Nanobody mutants against flagellar protein FliT

Target, FliT from Comamonadaceae: MFPSHSPQQAAIAAQLTAEIGAYERELEGLIERRWDPELYRSVSDRFDRMQMYAESLPGLSTSWTELLISRVELMHALWTASSPSRMGGKVRACYAQHRELLAEVRRKGRIFVPA

Starting nanobody, numbered sequentially along the chain: EVQLLESGGGEVQPGGSLRLSCAASGFTFSDSEMSWYRQAPGKQREWVSVIIPDGATMYAESVKGRFTISRDNAKNTLYLQMSSLRAEDTAVYYCVRIHRYVSGGKSRSKWYWGQGTLVTVKP

Computed backbone of the complex, before any changes:
């Protein structure tokens, strides 16, 4: 019996999972540290790669759109925060929402990855 | 009751332009995240663009530079200006409201879809 997902989908999902992990680490650093333009650029480039992978997997587009919205909200909150190294109320709320949505995308991506 | 009614679809030659409209009612339009999705024959629905209440916009890579999402809060109308159209843009286009909220300490959402408007780009 053939598997329900192709080897190409499994490979893309593995790349997405790895990129999400690296993205989470970089994002945490961005939130906890002083403003760092190189880290902002790296986080943005990584998110763009995650989008390309997510667009290649069936069933992720609605979760991805919600994640996209939450990222825009989080980055705006970080830019307007009076203390970017602090977890202020708006930044904390946006970060929590973004992390919840990121976990959902990670969960859906893992459906394609062999156990 | 949330209502979303798309219009402006039709047939167009490659390289042509169309503007889609979505008349919205039953919710506070100016506070809403709005999106366009499309579905080509034999394919799953795919995201095209989103606009959030502060005016920020995001686009799928396949449409960047060719499509522009906008809104007119006075008319409760969402727009998608499409230019440089290609055969692969042929699809039913859907107006979407994404209502995001917190309930029980968790992020939640409810999605509202219009009936769609057909765009055909002739080869």
């Amino acid at each position: 019996m053939f598997p329900s997902h192709s080897p190409q989908q499994a490979a893309i999902a593995a790349q997405l999972t790895a990129e999400i992990g690296a993205y989470e680490r970089e994002l945490e650093g961005l939130i906890e540290r002083r403003w760092d333009p190189e880290l902002y650029r790296s986080v943005s480039d990584r998110f763009d790669r995650m989008q390309m992978y997510a667009e290649s997997l069936p069933g992720l587009s609605t979760s991805w759109t919600e994640l996209l919205i939450s990222r825009v909200e989080l980055m705006h909150a970080l830019w307007t925060a009076s203390s970017p190294s602090r977890m202020g109320g708006k930044v904390r709320a946006c970060y929590a929402q973004h992390r919840e949505l990121l976990a959902e995308v990670r969960r859906k991506g893992r459906i394609f990855v062999p156990a | 009751e949330v209502q979303l009614l798309e219009s402006g679809g039709g047939e167009v030659q490659p390289g042509g332009s169309l503007r889609l409209s979505c008349a919205a009612s039953g919710f506070t339009f100016s506070d809403s995240e709005m999106s366009w999705y499309r579905q080509a024959p034999g394919k799953q629905r795919e995201w095209v663009s989103v606009i959030i209440p502060d005016g920020a916009t995001m686009y799928a890579e396949s449409v960047k530079g060719r499509f522009t999402i906008s809104r007119d809060n006075a008319k409760n109308t969402l727009y998608l200006q499409m230019s440089s159209l290609r055969a692969e843009d042929t699809a039913v286009y859907y107006c979407v409201r994404i209502h995001r909220y917190v309930s029980g300490g968790k992020s939640r959402s409810k999605w509202y879809w219009g009936q769609g408007t057909l765009v055909t780009v002739k080869p």

All structures and binding changes described here are computed by a predictive model rather than measured.

1. S107I is predicted to bind worse than the starting nanobody, which serves as the baseline. In the binder's CDR3, Ser107 hydrogen-bonds to FliT Glu100 through both its backbone and its side chain. Isoleucine has no hydroxyl, which may explain the loss, although the mutant cannot be placed reliably on the target.

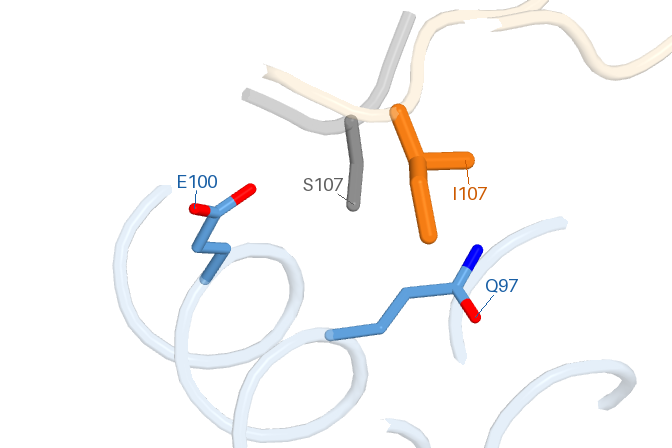
S107I beside FliT Gln97 and Glu100, with the old side chain in gray, the new one in orange and target residues in blue. Dashes in these pictures mark polar contacts in a single prediction; some don't hold up in repeat predictions, and the text doesn't count them.

2. R100T is expected to hurt binding. Arg100 of CDR3 forms a salt bridge with FliT Glu73 and lies against FliT Ile69. The mutant's binding geometry is uncertain, but a short, neutral threonine presumably supplies neither the reach nor the charge that suits this acidic site.

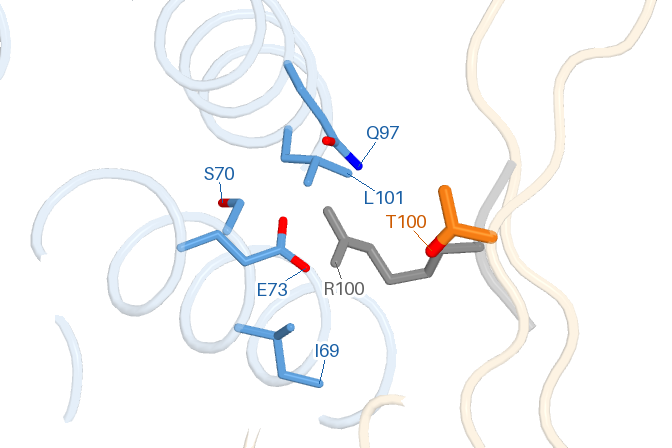
R100T with FliT Ile69, Ser70 and Glu73.

3. W111Q is disfavored by the calculation. The binder's Trp111, in CDR3, covers Thr62, Thr65 and Glu66 on a FliT helix and also hydrogen-bonds to that glutamate. No dependable complex emerges with glutamine, which can donate a hydrogen bond but probably cannot replace the broad face of the indole ring.

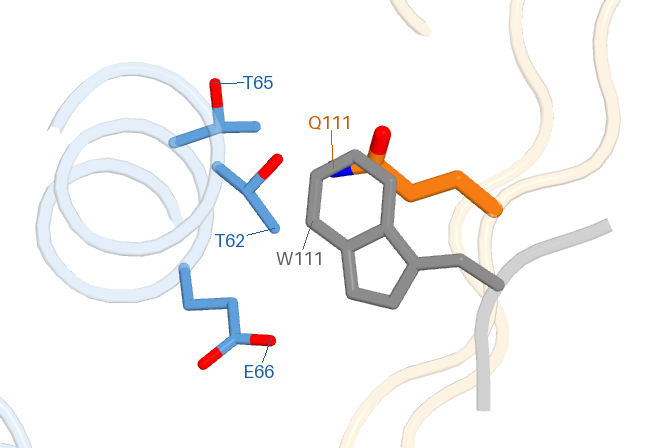
W111Q with FliT Thr62, Thr65 and Glu66.

4. S109K gives a predicted loss. Ser109 of CDR3 hydrogen-bonds to FliT Glu66. Lysine could in principle pair with that acid, but the model finds no convincing placement for the mutant. The longer side chain may fit poorly where a small hydroxyl suffices. The starting sequence remains the baseline.

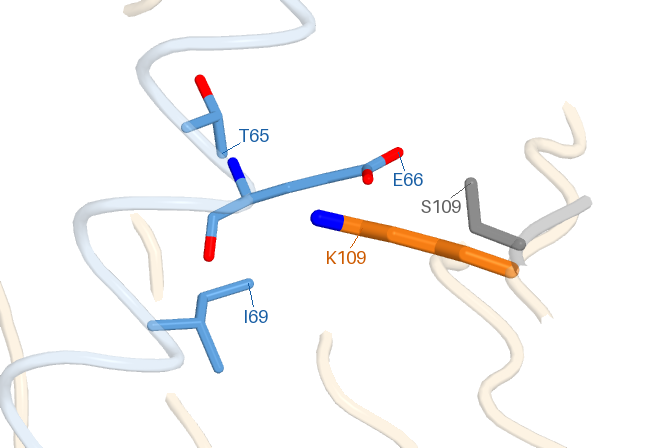
S109K laid onto the baseline's pose, near FliT Thr65, Glu66 and Ile69.

5. M58F is predicted to bind better and becomes the baseline. At this CDR2 position, methionine and phenylalanine both touch FliT Leu68 and Val72, so the gain may come from a rigid ring covering the same hydrophobic patch more effectively. Elsewhere, binder Ile98 gains contact with FliT Ile69 and binder Arg100 with FliT Ser70, while binder Gln44, Trp47 and Val50 lose their respective contacts with FliT Pro58, Thr65 and Ile69.

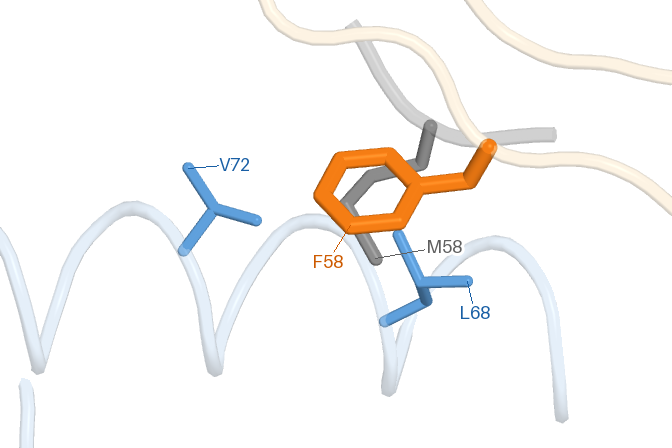
M58F with FliT Leu68 and Val72.

6. E33F yields a large predicted gain and is carried forward with M58F. Glu33 of CDR1 rests on FliT Ile69 but holds its negative charge close to FliT Glu73. Phenylalanine keeps the Ile69 contact, and the likely benefit is relief of charge repulsion together with a better match to a nonpolar neighbor. Binder Trp47 and Val50 also pick up FliT Trp64 and Leu68, respectively, while the backbone of binder Ser107 loses its hydrogen bond to FliT Glu100.

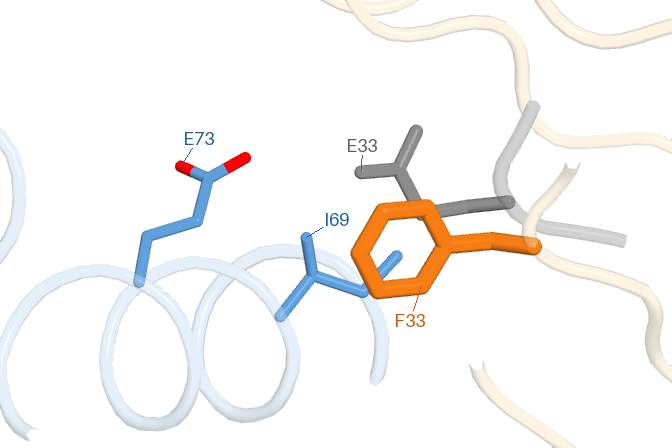
E33F with FliT Ile69 and Glu73.

7. I98A is predicted to be strongly deleterious. In the E33F/M58F baseline, Ile98 of CDR3 sits against FliT Ile69. Trimming it to a methyl group plausibly leaves a gap in the hydrophobic center of the interface, though the mutant complex is too uncertain to confirm this.

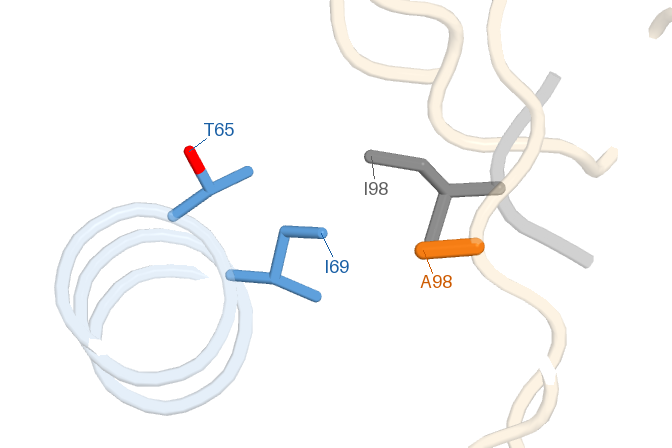
I98A with FliT Thr65 and Ile69.

8. R100N is predicted to bind far worse. In this baseline, binder Arg100 forms salt bridges with FliT Glu66 and Glu73 and touches FliT Ile69. Asparagine offers only a hydrogen bond to the backbone of Glu66. Binder Ser107 regains hydrogen bonds to FliT Glu100, but these apparently cannot make up for the lost charge pairing and for reduced packing by binder Tyr37, Trp47 and Val50.

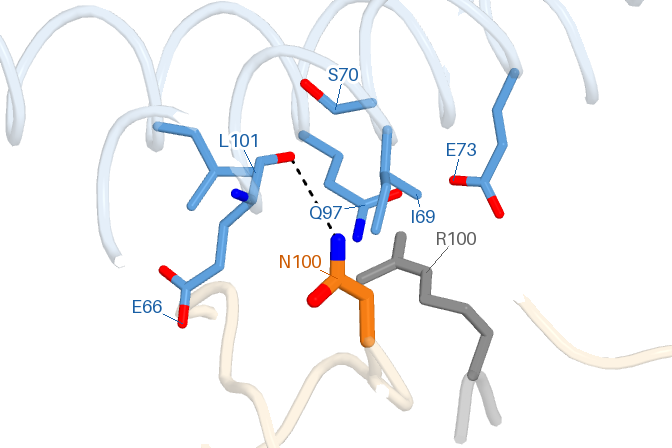
R100N with FliT Glu66, Ile69 and Glu73.

9. F33V is predicted to be neutral, and the baseline keeps Phe33. Valine contacts FliT Ile69 as the ring does, although binder Val50 loses touch with FliT Leu68. The similar showing of such different nonpolar residues suggests that the benefit of E33F comes from replacing the acid with a hydrophobic group, with little need for aromaticity.

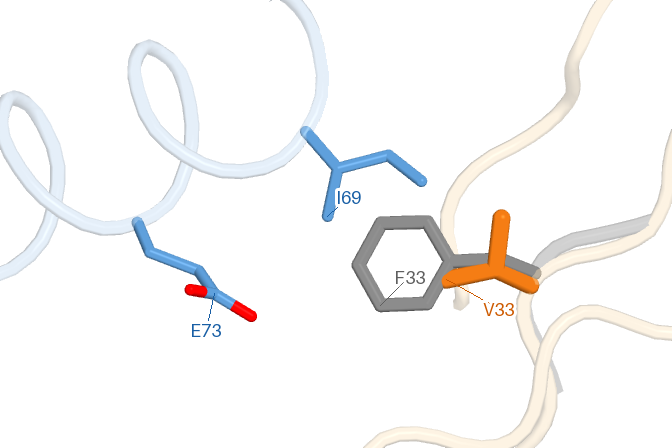
F33V with FliT Ile69 and Glu73.

10. V50Y produces a large predicted loss. Val50 of CDR2 touches FliT Leu68, whereas tyrosine spreads across FliT Thr65, Leu68 and Ile69. Meanwhile, the binder's framework gives up contacts: Trp47 with FliT Trp64 and Leu68, and Tyr37 with FliT Thr62. The bulky ring seems to make its own contacts at its neighbors' expense.

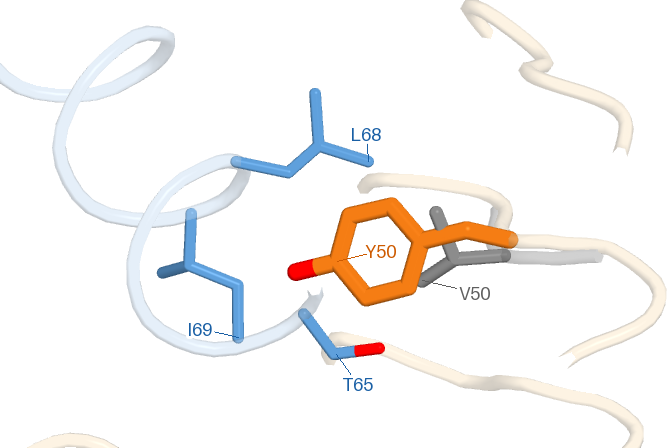
V50Y with FliT Thr65, Leu68 and Ile69.

11. S109I is strongly disfavored by the calculation. Isoleucine still touches FliT Glu66, but it puts a nonpolar group where the binder's serine supplies a hydrogen bond. Taken with S109K, this points to a preference for a small polar side chain beside that carboxylate.

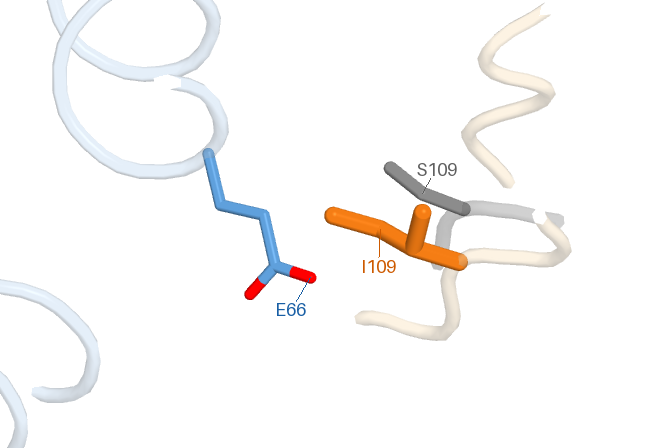
S109I with FliT Glu66.

12. F58P is expected to hurt. Binder Phe58 spans FliT Leu68 and Val72, while proline reaches only Leu68. Reduced coverage of the hydrophobic patch is the simplest reading, and proline may also strain the CDR2 backbone.

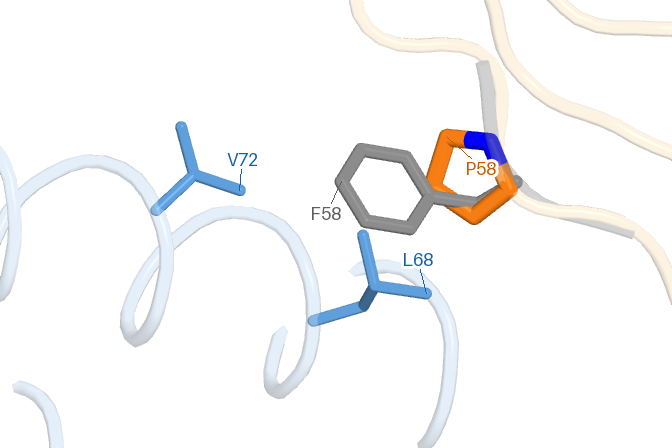
F58P with FliT Leu68 and Val72.

13. I52S is predicted to be beneficial and joins E33F/M58F in the baseline. Ile52 of CDR2 leans on FliT Val72, which serine only grazes. Binder Phe33 now reaches that valine, and Glu61 in the binder's framework gains contacts with FliT Met52 and Glu55. A smaller residue may allow the surrounding surface to settle closer to the target.

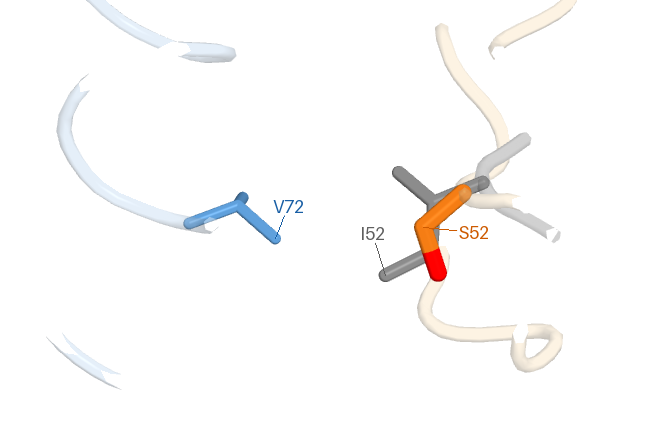
I52S with FliT Val72.

14. R100H is predicted to bind worse than the new baseline. Histidine preserves the contact with FliT Ile69 and hydrogen-bonds to FliT Glu66 and Glu73, but arginine's salt bridges are gone. Histidine is mostly uncharged at neutral pH, so the result suggests that positive charge matters here even when the same partners are engaged.

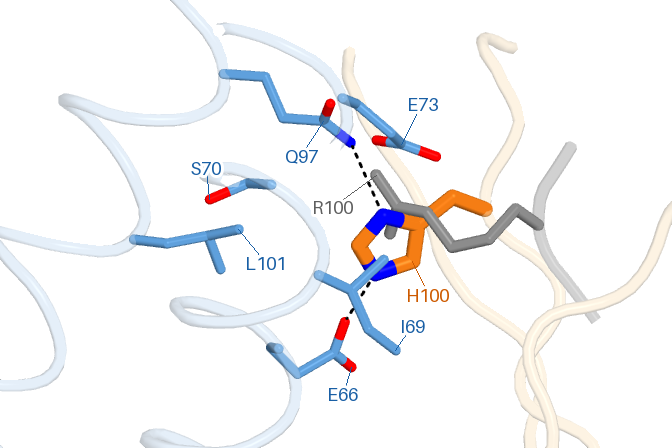
R100H with FliT Glu66, Ile69 and Glu73.

15. W111P brings a large predicted loss. It removes the ring that lies over FliT Thr62, Thr65 and Glu66, along with the hydrogen-bond donor for Glu66, and the model cannot settle on a binding mode. Proline could additionally distort the base of CDR3.

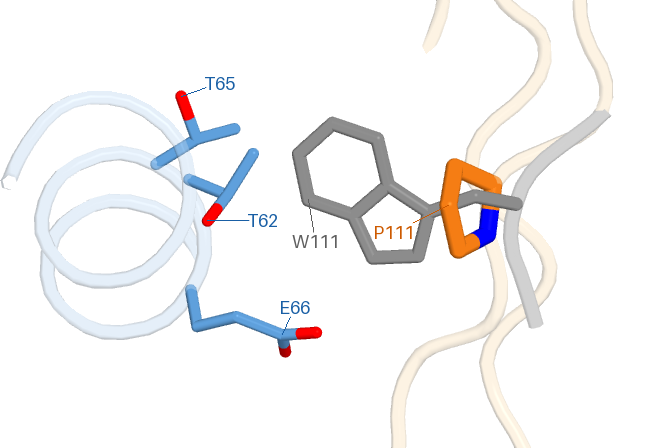
W111P laid onto the baseline's pose, near FliT Thr62, Thr65 and Glu66.

16. F58R is expected to hurt considerably. The binder's new arginine keeps contact with FliT Leu68, touches FliT Phe47, hydrogen-bonds to FliT Gln51 and forms a salt bridge with FliT Asp48. However, it leaves FliT Val72 and brings its charge close to FliT Arg71. Repulsion and lost hydrophobic coverage probably outweigh the added polar interactions.

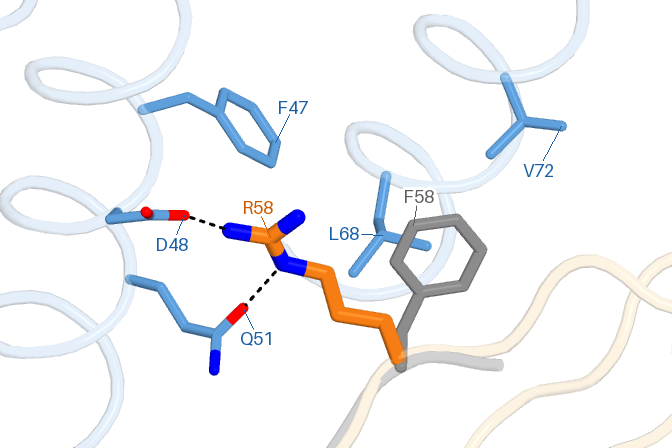
F58R with FliT Phe47, Asp48, Gln51, Leu68 and Val72.

17. W111Q, now on the E33F/I52S/M58F baseline, is predicted to bind far worse. This time the mutant can be placed on the target, and glutamine only skims FliT Thr62 and Glu66, without tryptophan's hydrogen bond or its contact with FliT Thr65. This supports the inference that the site needs a large side chain to fill it.

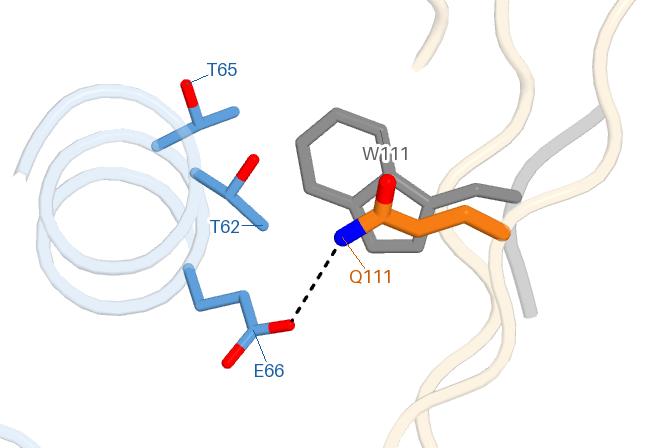
W111Q with FliT Thr62, Thr65 and Glu66.

18. D54F leaves predicted binding about unchanged and is not retained. Asp54 of CDR2 makes only glancing contact with FliT His76, whereas phenylalanine lies against FliT Val72 and His76. Binder Phe33 also gains contact with FliT Glu73. The contacts do not explain why this extra packing brings no benefit.

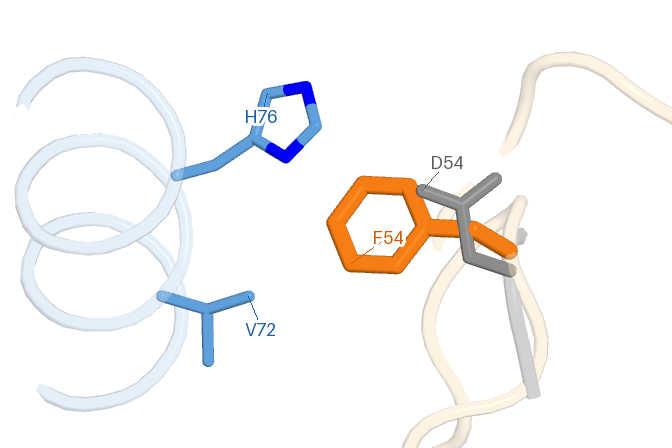
D54F with FliT Val72 and His76.

19. S107L is predicted to be neutral, so serine stays. In this baseline, binder Ser107 touches FliT Gln97 and has no hydrogen bond to FliT Glu100. Leucine contacts FliT Cys94 and Gln97 and bonds to the latter through its backbone. The contrast with S107I may arise because serine no longer has hydrogen bonds to lose, although leucine and isoleucine also differ in shape.

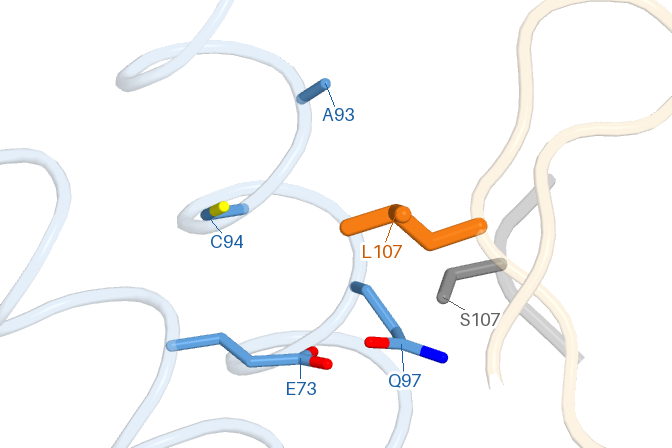
S107L with FliT Glu73, Ala93, Cys94 and Gln97.

The best design overall carries E33F/I52S/M58F and is predicted to bind far better than the starting nanobody, with a confidently modelled interface.

Final sequence: EVQLLESGGGEVQPGGSLRLSCAASGFTFSDSFMSWYRQAPGKQREWVSVISPDGATFYAESVKGRFTISRDNAKNTLYLQMSSLRAEDTAVYYCVRIHRYVSGGKSRSKWYWGQGTLVTVKP

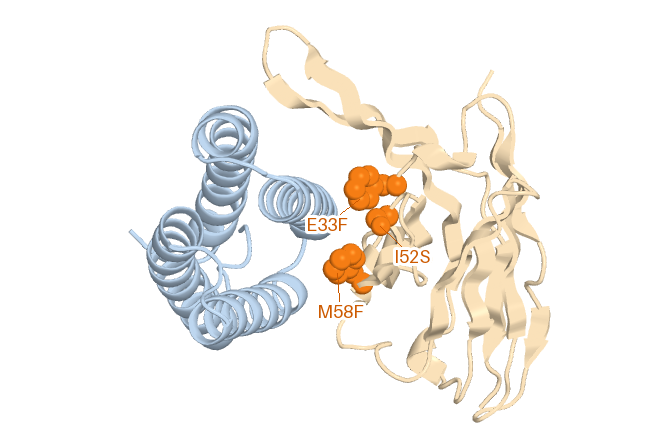
The final complex, with FliT in pale blue, the nanobody in pale orange and the side chains that differ from the start as orange spheres.

The predictions favor a binder that covers the hydrophobic helical patch of FliT Leu68, Ile69 and Val72 while complementing the adjacent FliT acids Glu66 and Glu73. On the binder, the patch is best served by a nonpolar residue at position 33, where phenylalanine and valine perform alike, by phenylalanine at 58 and by isoleucine at 98. Compact residues are preferred at 50 and 52, namely valine and serine. The acids are met by CDR3, through the positive charge of Arg100, the small hydroxyl of Ser109 and the broad, hydrogen-bonding ring of Trp111.

Binder Tyr37, Gln44, Trp47, Tyr59 and Glu61 extend the modelled interface, and binder Lys106 forms a salt bridge with FliT Glu100, but none of these is tested by mutation. Binder positions 54 and 107 accept phenylalanine and leucine, respectively, in the final background without a predicted gain. The calculation disfavors an acid at binder position 33, arginine or proline at 58, a bulky ring at 50, larger residues at 109 and smaller ones at 98, 100 or 111. Added contacts alone are a poor guide to predicted binding, particularly when they displace a neighbor or bring like charges together.